The starting design is an antibody Fv against a DUF1840 domain-containing protein from Legionella spiritensis. Every structure and outcome here is a computed prediction, untested by experiment.

Target sequence: MLIQFKSDAYENITMFGDIAIHLLKMMGQSGVVPGALKAEEIPEALASLEKSLRREYPLDNEENLPEDDDNSPPIHLSQRAFPLINMLKSAQEKNCSIIWQKQ

Starting design: VH: EVQLVESGGGLVQPGGSLRLSCAASGFSIRSYNIHWVRQAPGKGLEWVAYINAYDGGTSYADSVKGRFTISADTSKNTAYLQMNSLRAEDTAVYYCARSALFFFFILAYWGQGTLVTVSS VL: DIQMTQSPSSLSASVGDRVTITCRASQSILSNLAWYQQKPGKAPKLLIYSADYLPSGVPSRFSGSRSGTDFTLTISSLQPEDFATYYCQQDYPLTTNITFGQGTKVEIK

This is the structural model for those sequences.
């Protein structure tokens, strides 16, 4: 299953549904698809995401990552987290909503 | 072991150009943000730019926007800072730094820096 | 932009002293603050992130704390290798501009 995140403030982001739902739950969302965040809800969503990432992926855990393997599950999650964080930042700055849906 | 090695610094005249390199080893640059941070002699730290080599996302400090371009070549595991229209106030030691895996704006690992001097 | 104001700009201390450095953000950044140590001629080194988390390998004499927009780096018993300049840095996710404090130089008394 592919999930697409859309906002007028950023280019569309597509990711595998399990990765998307994981990130959504870290943002304090239920993980139900489809869904939305209003611009005013974004600061709390970002704060929740940062808190969850500090708890689940502290810097010390990077010692256990493969040095030359960018296909490991934490690395894949990180690759999808970055553009989503940028979408959240841009949507907040431009006072836009974000939606997500099955593609 | 995570390592970052900067190169390409030197003396350049105002209005000139210079390209810095940040060669990475012990990790793939596709997985992290690479940042450039500079420090003028006797001064504090100033963030310059970042790139995410996976999706090509970039951002620049206002002081360099339009003059500097950050890029990455993942096949060489190397990031670059192209510096154009250089000014005397760009004189600094330039560091590259790697983010943490999920903390994209924390500078977890640093190179040793390369000196850029902009002078007549 | 979020301004980070460090104090003091410099201090003199003896080995064994308790040292406290403060950093104040111009707006709320929650706990999104990092501390760096820089010795002369060397690159900065990450000491603390998320206001109070010490990465593996950072000596336990270093600690960080937050009270509102005020952040504190504490060295419980200063060692000879701790004479350096310390920088705070905000990494608040609602901005893309990283900003540093002006630095605090810790010198031998």
């Amino acid at each position: 299953m592919l999930i697409q995140f859309k906002s007028d403030a950023y280019e569309n982001i597509t990711m595998f549904g399990d990765i998307a739902i994981h990130l959504l739950k870290m943002m304090g969302q239920s993980g139900v698809v489809p869904g939305a965040l209003k611009a005013e809800e974004i600061p709390e969503a970002l704060a929740s995401l940062e808190k969850s990432l500090r708890r689940e992926y502290p810097l010390d855990n990077e010692e256990n990552l493969p040095e030359d393997d960018d296909n490991s599950p934490p690395i894949h999650l990180s690759q999808r987290a970055f553009p989503l964080i940028n979408m959240l930042k841009s949507a907040q700055e431009k006072n836009c909503s974000i939606i997500w849906q099955k593609q | 072991e995570v390592q970052l090695v900067e190169s390409g610094g030197g003396l350049v005249q105002p209005g000139g150009s210079l390209r810095l390199s940040c060669a990475a080893s012990g990790f793939s640059i596709r997985s992290y943000n690479i940042h450039w941070v500079r420090q003028a002699p006797g001064k504090g730290l100033e963030w310059v730019a970042y790139i995410n080599a996976y999706d090509g996302g970039t951002s620049y400090a206002d002081s360099v926007k339009g003059r500097f371009t950050i890029s990455a070549d993942t096949s060489k595991n190397t990031a670059y800072l192209q510096m154009n229209s250089l000014r005397a106030e760009d004189t600094a030691v330039y560091y590259c730094a790697r983010s943490a895996l999920f903390f994209f704006f924390i500078l977890a690992y640093w190179g040793q820096g390369t000196l850029v001097t902009v002078s007549s | 932009d979020i301004q980070m104001t460090q104090s003091p700009s410099s201090l003199s201390a003896s080995v064994g002293d308790r040292v406290t450095i403060t950093c104040r953000a111009s707006q709320s950044i929650l706990s999104n603050l990092a501390w760096y140590q820089q010795k002369p001629g060397k690159a900065p080194k990450l000491l603390i992130y998320s206001a109070d988390y010490l990465p593996s390998g950072v000596p336990s004499r270093f600690s960080g704390s937050r009270s509102g927009t005020d952040f504190t780096l504490t060295i419980s018993s200063l060692q000879p290798e701790d004479f350096a300049t310390y920088y705070c840095q905000q990494d608040y996710p609602l901005t893309t501009n990283i900003t540093f404090g002006q630095g605090t130089k810790v010198e031998i008394k």

Numbering runs sequentially along each chain rather than by an antibody scheme. Binder residues carry VH or VL, and unprefixed residues are the target's.

CDR-H3 lays a hydrophobic stretch across the target's helices and adjoining loop. VH L101 sits by P74, I75 and S78, VH F102 among L53, Y57 and L77, and VH F104 against A81, F82 and I85. VH R30 and VH R98 form salt bridges with D70 and E62, respectively. VL Y49 and VL P55 cover L59, while CDR-L3 reaches L46 and K89.

## Mutant 1: VH S31->D/VH F103->Q

VH S31 only grazes D70, I75, S78 and Q79, and VH F103 rests on L53 and R54. Predicted binding after these edits is better than that of the starting design, and both carry forward.

VH D31 lies against I75 and the like-charged D70, while VH Q103 scarcely reaches L53 and R54. Closer packing at I75 may help, or glutamine may suit a partly polar site, but the effects cannot be separated.

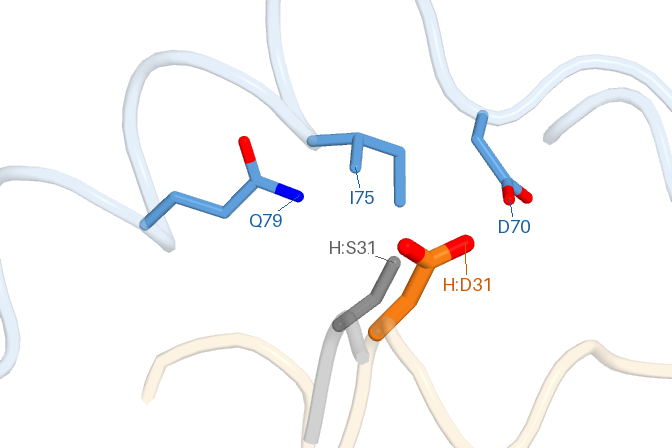
VH S31->D near D70, I75 and Q79, with the old side chain gray, the new one orange and target residues blue. In every panel, a dashed line is a polar contact in that particular model; the text counts only contacts that most of the models share.

## Mutant 2: VH F102->Y/VL Y53->F

VH F102 nestles among L53, Y57, P74, L77, S78 and A81, and VL Y53 leans on R54. Should these edits be adopted, the target is expected to be held far more weakly than by the best design so far.

No reliable pose emerges. Burying a hydroxyl in the largely nonpolar pocket may be costly, though the VL edit could also contribute.

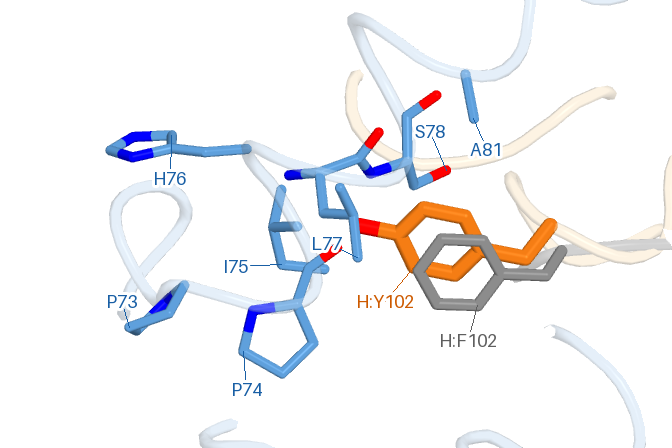
VH F102->Y overlaid on the earlier pose, near P74, L77, S78 and A81.

## Mutant 3: VH L101->I/VL Y53->L

VH L101 contacts E62, P74 and S78, with backbone hydrogen bonds to E62 and S78. VL Y53 touches R54. In this model, the pair appears to leave the binder much worse at binding.

The binder's placement is uncertain. Isoleucine branches next to the backbone and might disturb those bonds, while VL L53 offers arginine no aromatic face.

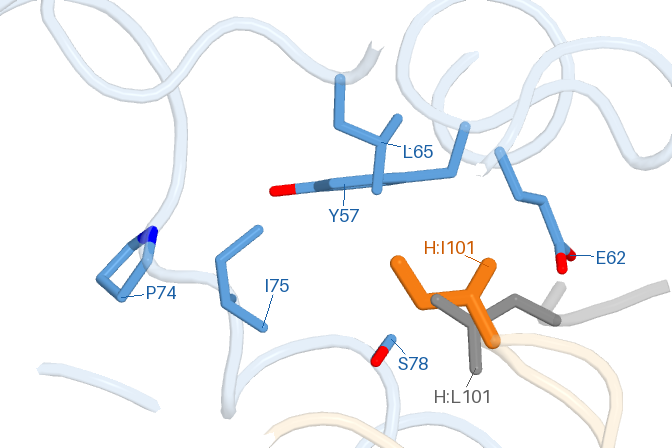
VH L101->I beside E62, P74, I75 and S78.

## Mutant 4: VL D52->N/VL S56->G

VL D52 forms a salt bridge with R54, and VL S56 meets D60 through packing and a backbone hydrogen bond. Once these edits are introduced, the predicted interaction weakens sharply.

The new contacts cannot be read with confidence. Losing the charge and loosening CDR-L2 with glycine are both plausible costs.

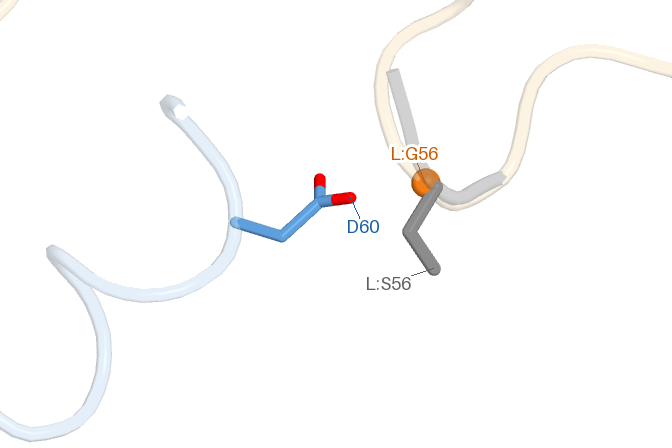
VL S56->G overlaid on the earlier pose, beside D60.

## Mutant 5: VH F104->E/VL Y49->I

VH F104 covers A81, F82 and I85. The framework residue VL Y49 lies on L59 and hydrogen-bonds to its backbone. Following the edits, the modelled complex shows severely impaired binding.

There is no dependable pose. A carboxylate probably suits the hydrophobic patch poorly, and isoleucine cannot supply tyrosine's hydrogen bond.

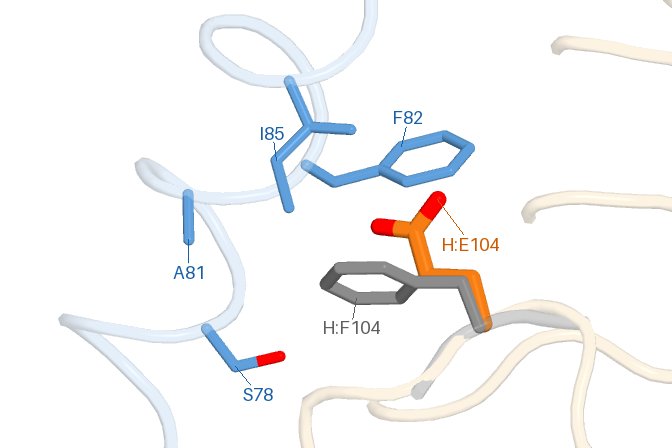
VH F104->E overlaid on the earlier pose, near A81, F82 and I85.

## Mutant 6: VH L101->F

VH L101 fits against E62, P74 and S78. Computed binding after this edit is far worse than that of the best design so far.

VH F101 contacts Y57 and S78, keeping the backbone bond to E62 but losing the one to S78. The pose shifts: VL gains contacts with R54, N86 and K89, while VH Y50 and VH N52 leave F82. The ring seems too bulky for leucine's place.

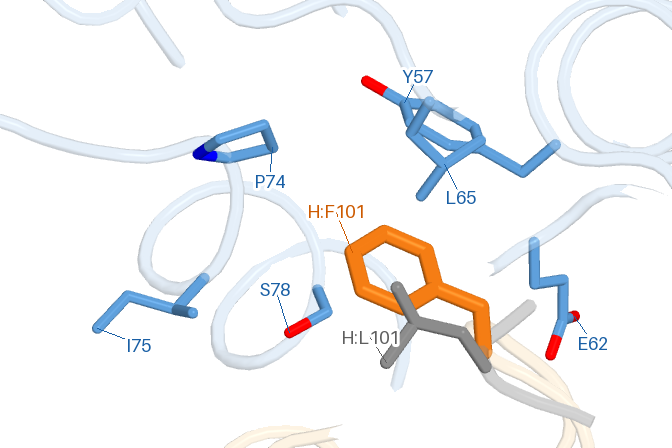
VH L101->F beside Y57, E62, P74 and S78.

## Mutant 7: VH F102->I

VH F102 occupies the pocket lined by L53, Y57, P74 and L77. Should isoleucine replace it, the predicted hold on the target will be much weaker.

Although the pose is unresolved, this lone edit shows that hydrophobicity is not enough. The pocket probably favors the reach and flatness of a ring.

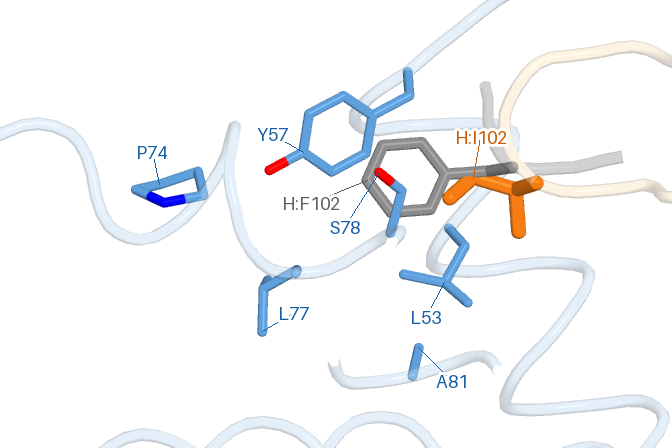
VH F102->I among L53, Y57, P74 and L77.

## Mutant 8: VH F105->L

VH F105 rests against F82. In this model, leucine appears to leave the binder far worse at binding the target.

VH L105 makes no consistent target contact, which suggests that the larger aromatic side chain is needed to reach F82.

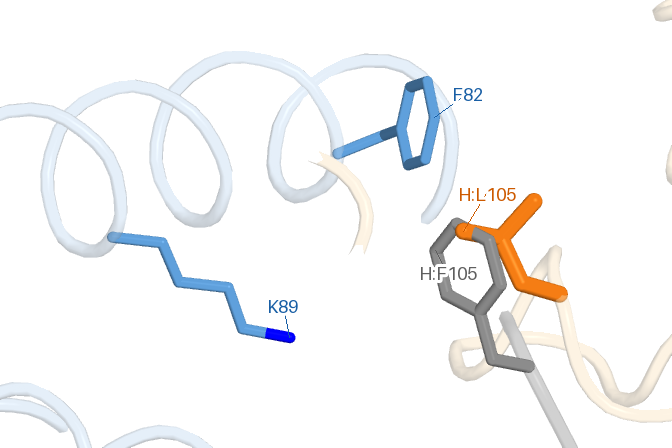
VH F105->L with F82 and K89.

## Mutant 9: VL S56->H

VL S56 touches D60 and bonds to it through the backbone. Once histidine is introduced, the predicted interaction strengthens, and the edit joins the best design so far.

VL H56 makes the same kinds of contact, so these do not explain the gain. A larger polar side chain may simply complement this acidic stretch better.

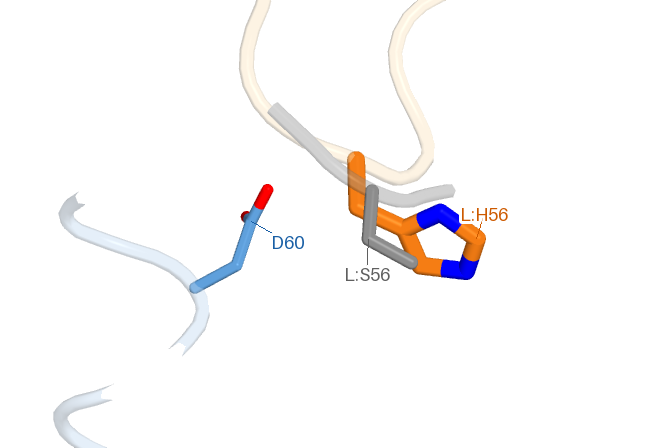
VL S56->H beside D60.

## Mutant 10: VH R30->A/VL Y49->G

VH R30 now only brushes D70 and Q79. VL Y49 contacts R54 and L59, bonding to the latter's backbone. Following these edits, the complex shows greatly impaired binding in the prediction.

The binder cannot be placed reliably. Removing the well-engaged tyrosine seems the likelier cost, but neither edit is tested alone.

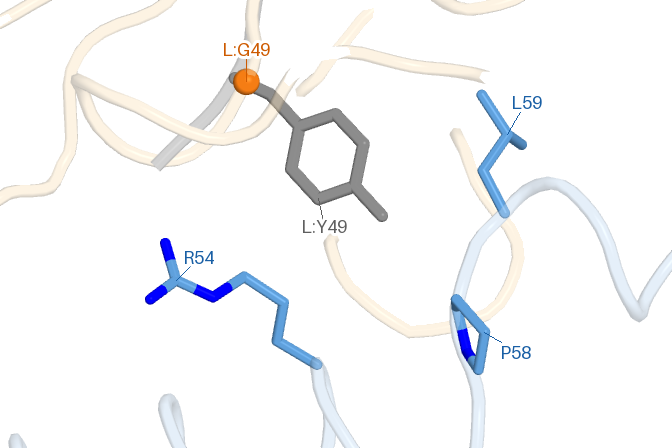
VL Y49->G overlaid on the earlier pose, near R54, P58 and L59.

## Mutant 11: VH A100->G/VL P93->L

VH A100 has only marginal contact with L59 and E62, as does VL P93 with K89. Predicted binding after these edits is better than that of the best design so far, and both are kept.

VL L93 now packs against L46, E50 and I85. VH G100 remains marginal, but VH Q103 settles onto L59. Leucine plausibly fills open hydrophobic surface, and glycine may let CDR-H3 adjust; either could contribute.

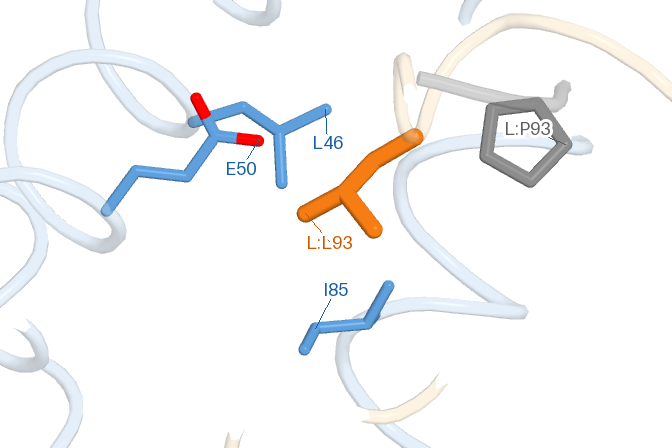
VL P93->L near L46, E50 and I85, with the earlier binder overlaid on the new pose.

## Mutant 12: VH Y54->G/VH L101->Y

VH Y54 leans on Q79, and VH L101 on E62, P74, I75 and S78. Should the pair be adopted, the target is predicted to be held far more weakly.

VH G54 loses Q79. VH Y101 keeps both backbone bonds but touches L65 instead of P74, and VH F102 also leaves P74. Both the missing ring and the added bulk may disrupt packing.

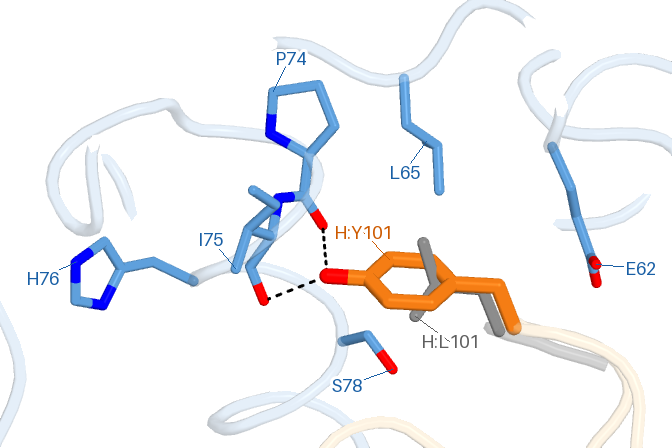
VH L101->Y beside E62, L65, P74 and S78.

## Mutant 13: VH Y50->T/VH L101->P

VH Y50 contacts F82, and the VH L101 backbone bonds to E62 and S78. In this model, the edits appear to make a much poorer binder.

VH T50 falls short of the target. VH P101 retains only the S78 bond, presumably because proline has no amide hydrogen to offer E62. VL also loses contacts with L59 and D60.

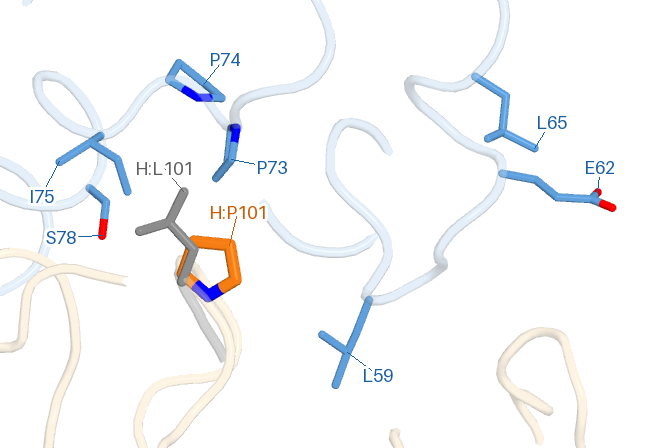
VH L101->P near E62, P74, I75 and S78.

## Mutant 14: VH F102->Y/VL N32->K

VH F102 touches L53, Y57, P74, L77 and S78, and VL N32 hydrogen-bonds to E50. Once both edits are introduced, the computed interaction weakens greatly.

VH Y102 keeps its neighbors and bonds to the P74 backbone, while VL K32 forms a salt bridge with E50. However, VL H56 loses a hydrogen bond to E63 and VL L93 leaves L46. The new polar contacts may not repay the cost of shedding water.

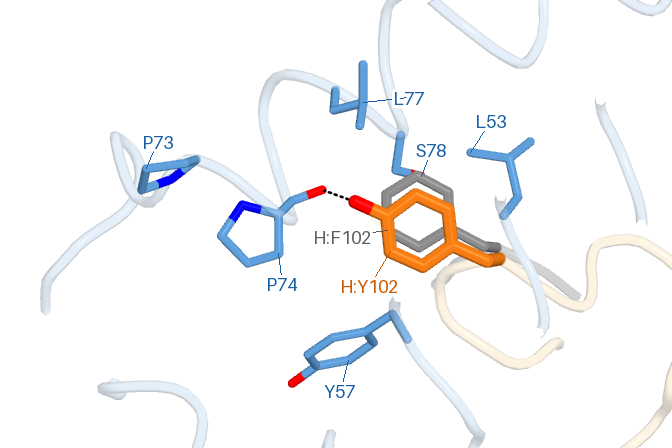
VH F102->Y among L53, Y57, P74 and L77.

## Mutant 15: VH R30->D/VH F102->L

In the best design so far, VH R30 forms a salt bridge with D70 and VH F102 fills its pocket. Following these edits, the modelled complex shows impaired binding.

VH D30 has no lasting contact, VH D31 loses a hydrogen bond to Q79, and VH L102 keeps its pocket contacts except P74. Charge reversal near D70 and a less complete fit probably share the cost.

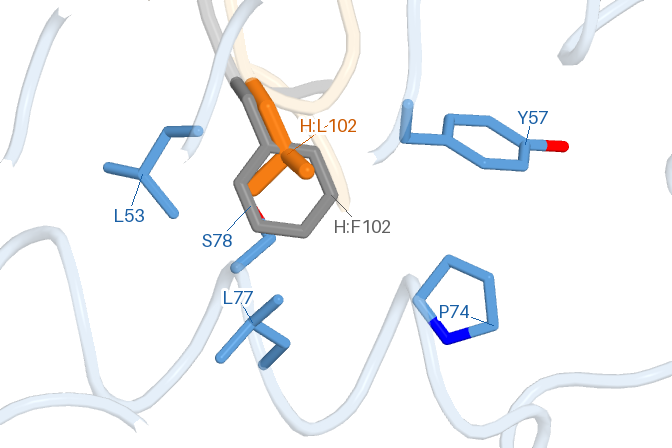
VH F102->L among L53, Y57, P74 and L77.

## Mutant 16: VH Y54->F/VH F102->Y

VH Y54 lies against Q79, and VH F102 spans the pocket from L53 to P74. Predicted binding after the edits is far worse than that of the best design so far.

Both rings keep their packing, and VH Y102 again bonds to the P74 backbone, so the contacts leave the loss unexplained. The recurring result suggests that the pocket disfavors a hydroxyl, although that edit is never isolated.

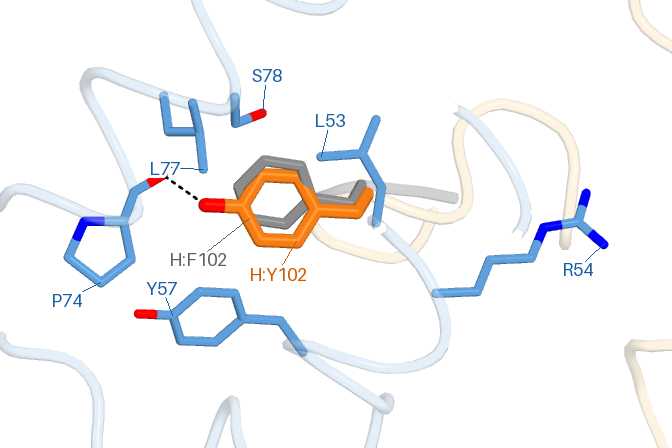
VH F102->Y near L53, R54, Y57 and P74.

## Mutant 17: VH D31->L/VL Y53->W

VH D31 sits near D70, touches I75 and bonds to Q79. VL Y53 now rests on P58 and bonds to D60. Should these edits be adopted, the expected hold on the target will be much weaker.

VH L31 keeps only I75, VL W53 finds no stable partner, and nearby VL contacts with L59 and E63 lapse. The lost contacts apparently outweigh any relief of repulsion from D70.

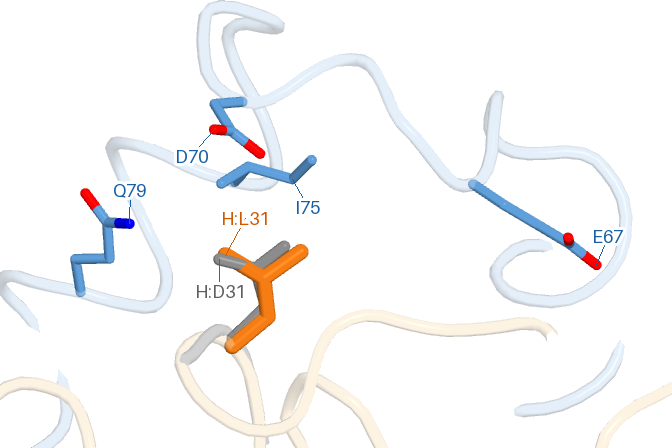
VH D31->L near D70, I75 and Q79.

## Mutant 18: VH F104->V

VH F104 bridges F82 and I85. In this model, valine appears to leave the binder far worse at binding.

VH V104 reaches only F82, VH F105 comes away from F82, and VL loses contacts with L59 and E63. The large ring likely both covers the helix and braces its neighbors.

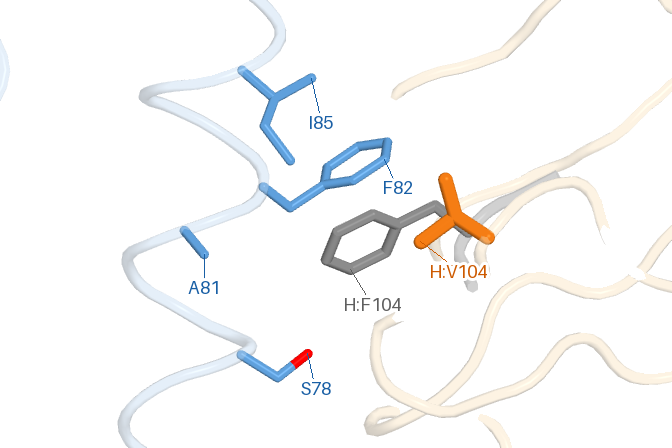
VH F104->V beside A81, F82 and I85.

## The final design

The overall best is mutant 11, carrying VH S31->D/VH A100->G/VH F103->Q/VL S56->H/VL P93->L. It is predicted to bind far better than the start, with a confidently modelled interface.

Final sequence: VH: EVQLVESGGGLVQPGGSLRLSCAASGFSIRDYNIHWVRQAPGKGLEWVAYINAYDGGTSYADSVKGRFTISADTSKNTAYLQMNSLRAEDTAVYYCARSGLFQFFILAYWGQGTLVTVSS VL: DIQMTQSPSSLSASVGDRVTITCRASQSILSNLAWYQQKPGKAPKLLIYSADYLPHGVPSRFSGSRSGTDFTLTISSLQPEDFATYYCQQDYLLTTNITFGQGTKVEIK

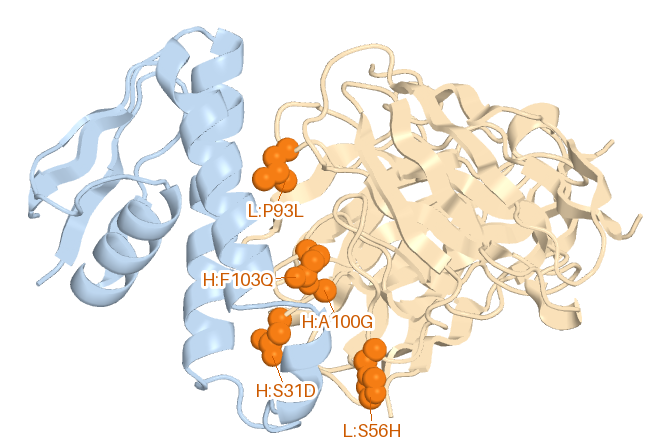
The whole final complex, with the target pale blue, the binder pale orange and side chains that differ from the start as orange spheres.

## What this target wants

The predictions favor a closely fitted hydrophobic CDR-H3. They prefer leucine at VH 101, with its backbone bonded to E62 and S78, and phenylalanine at VH 102, in the pocket of L53, Y57, P74 and L77. Phenylalanines at VH 104 and VH 105 cover F82, the former also reaching I85. A single edit at each of these positions sharply lowers predicted binding.

Around this core, the evidence comes mostly from paired edits. It favors tyrosines at VL 49 and VL 53 along P58 to D60, leucine at VL 93 against L46 and I85, glycine at VH 100, and polar residues at VH 31 and VH 103. Histidine at VL 56, beside D60 and E63, is the only gain traced to one edit.

The predictions argue against shrinking the core rings, adding a hydroxyl at VH 102 or a charge at VH 104, reshaping VH L101, or giving up polar partners of R54, D60 and D70. An extra hydrogen bond or salt bridge does not by itself signal tighter predicted binding.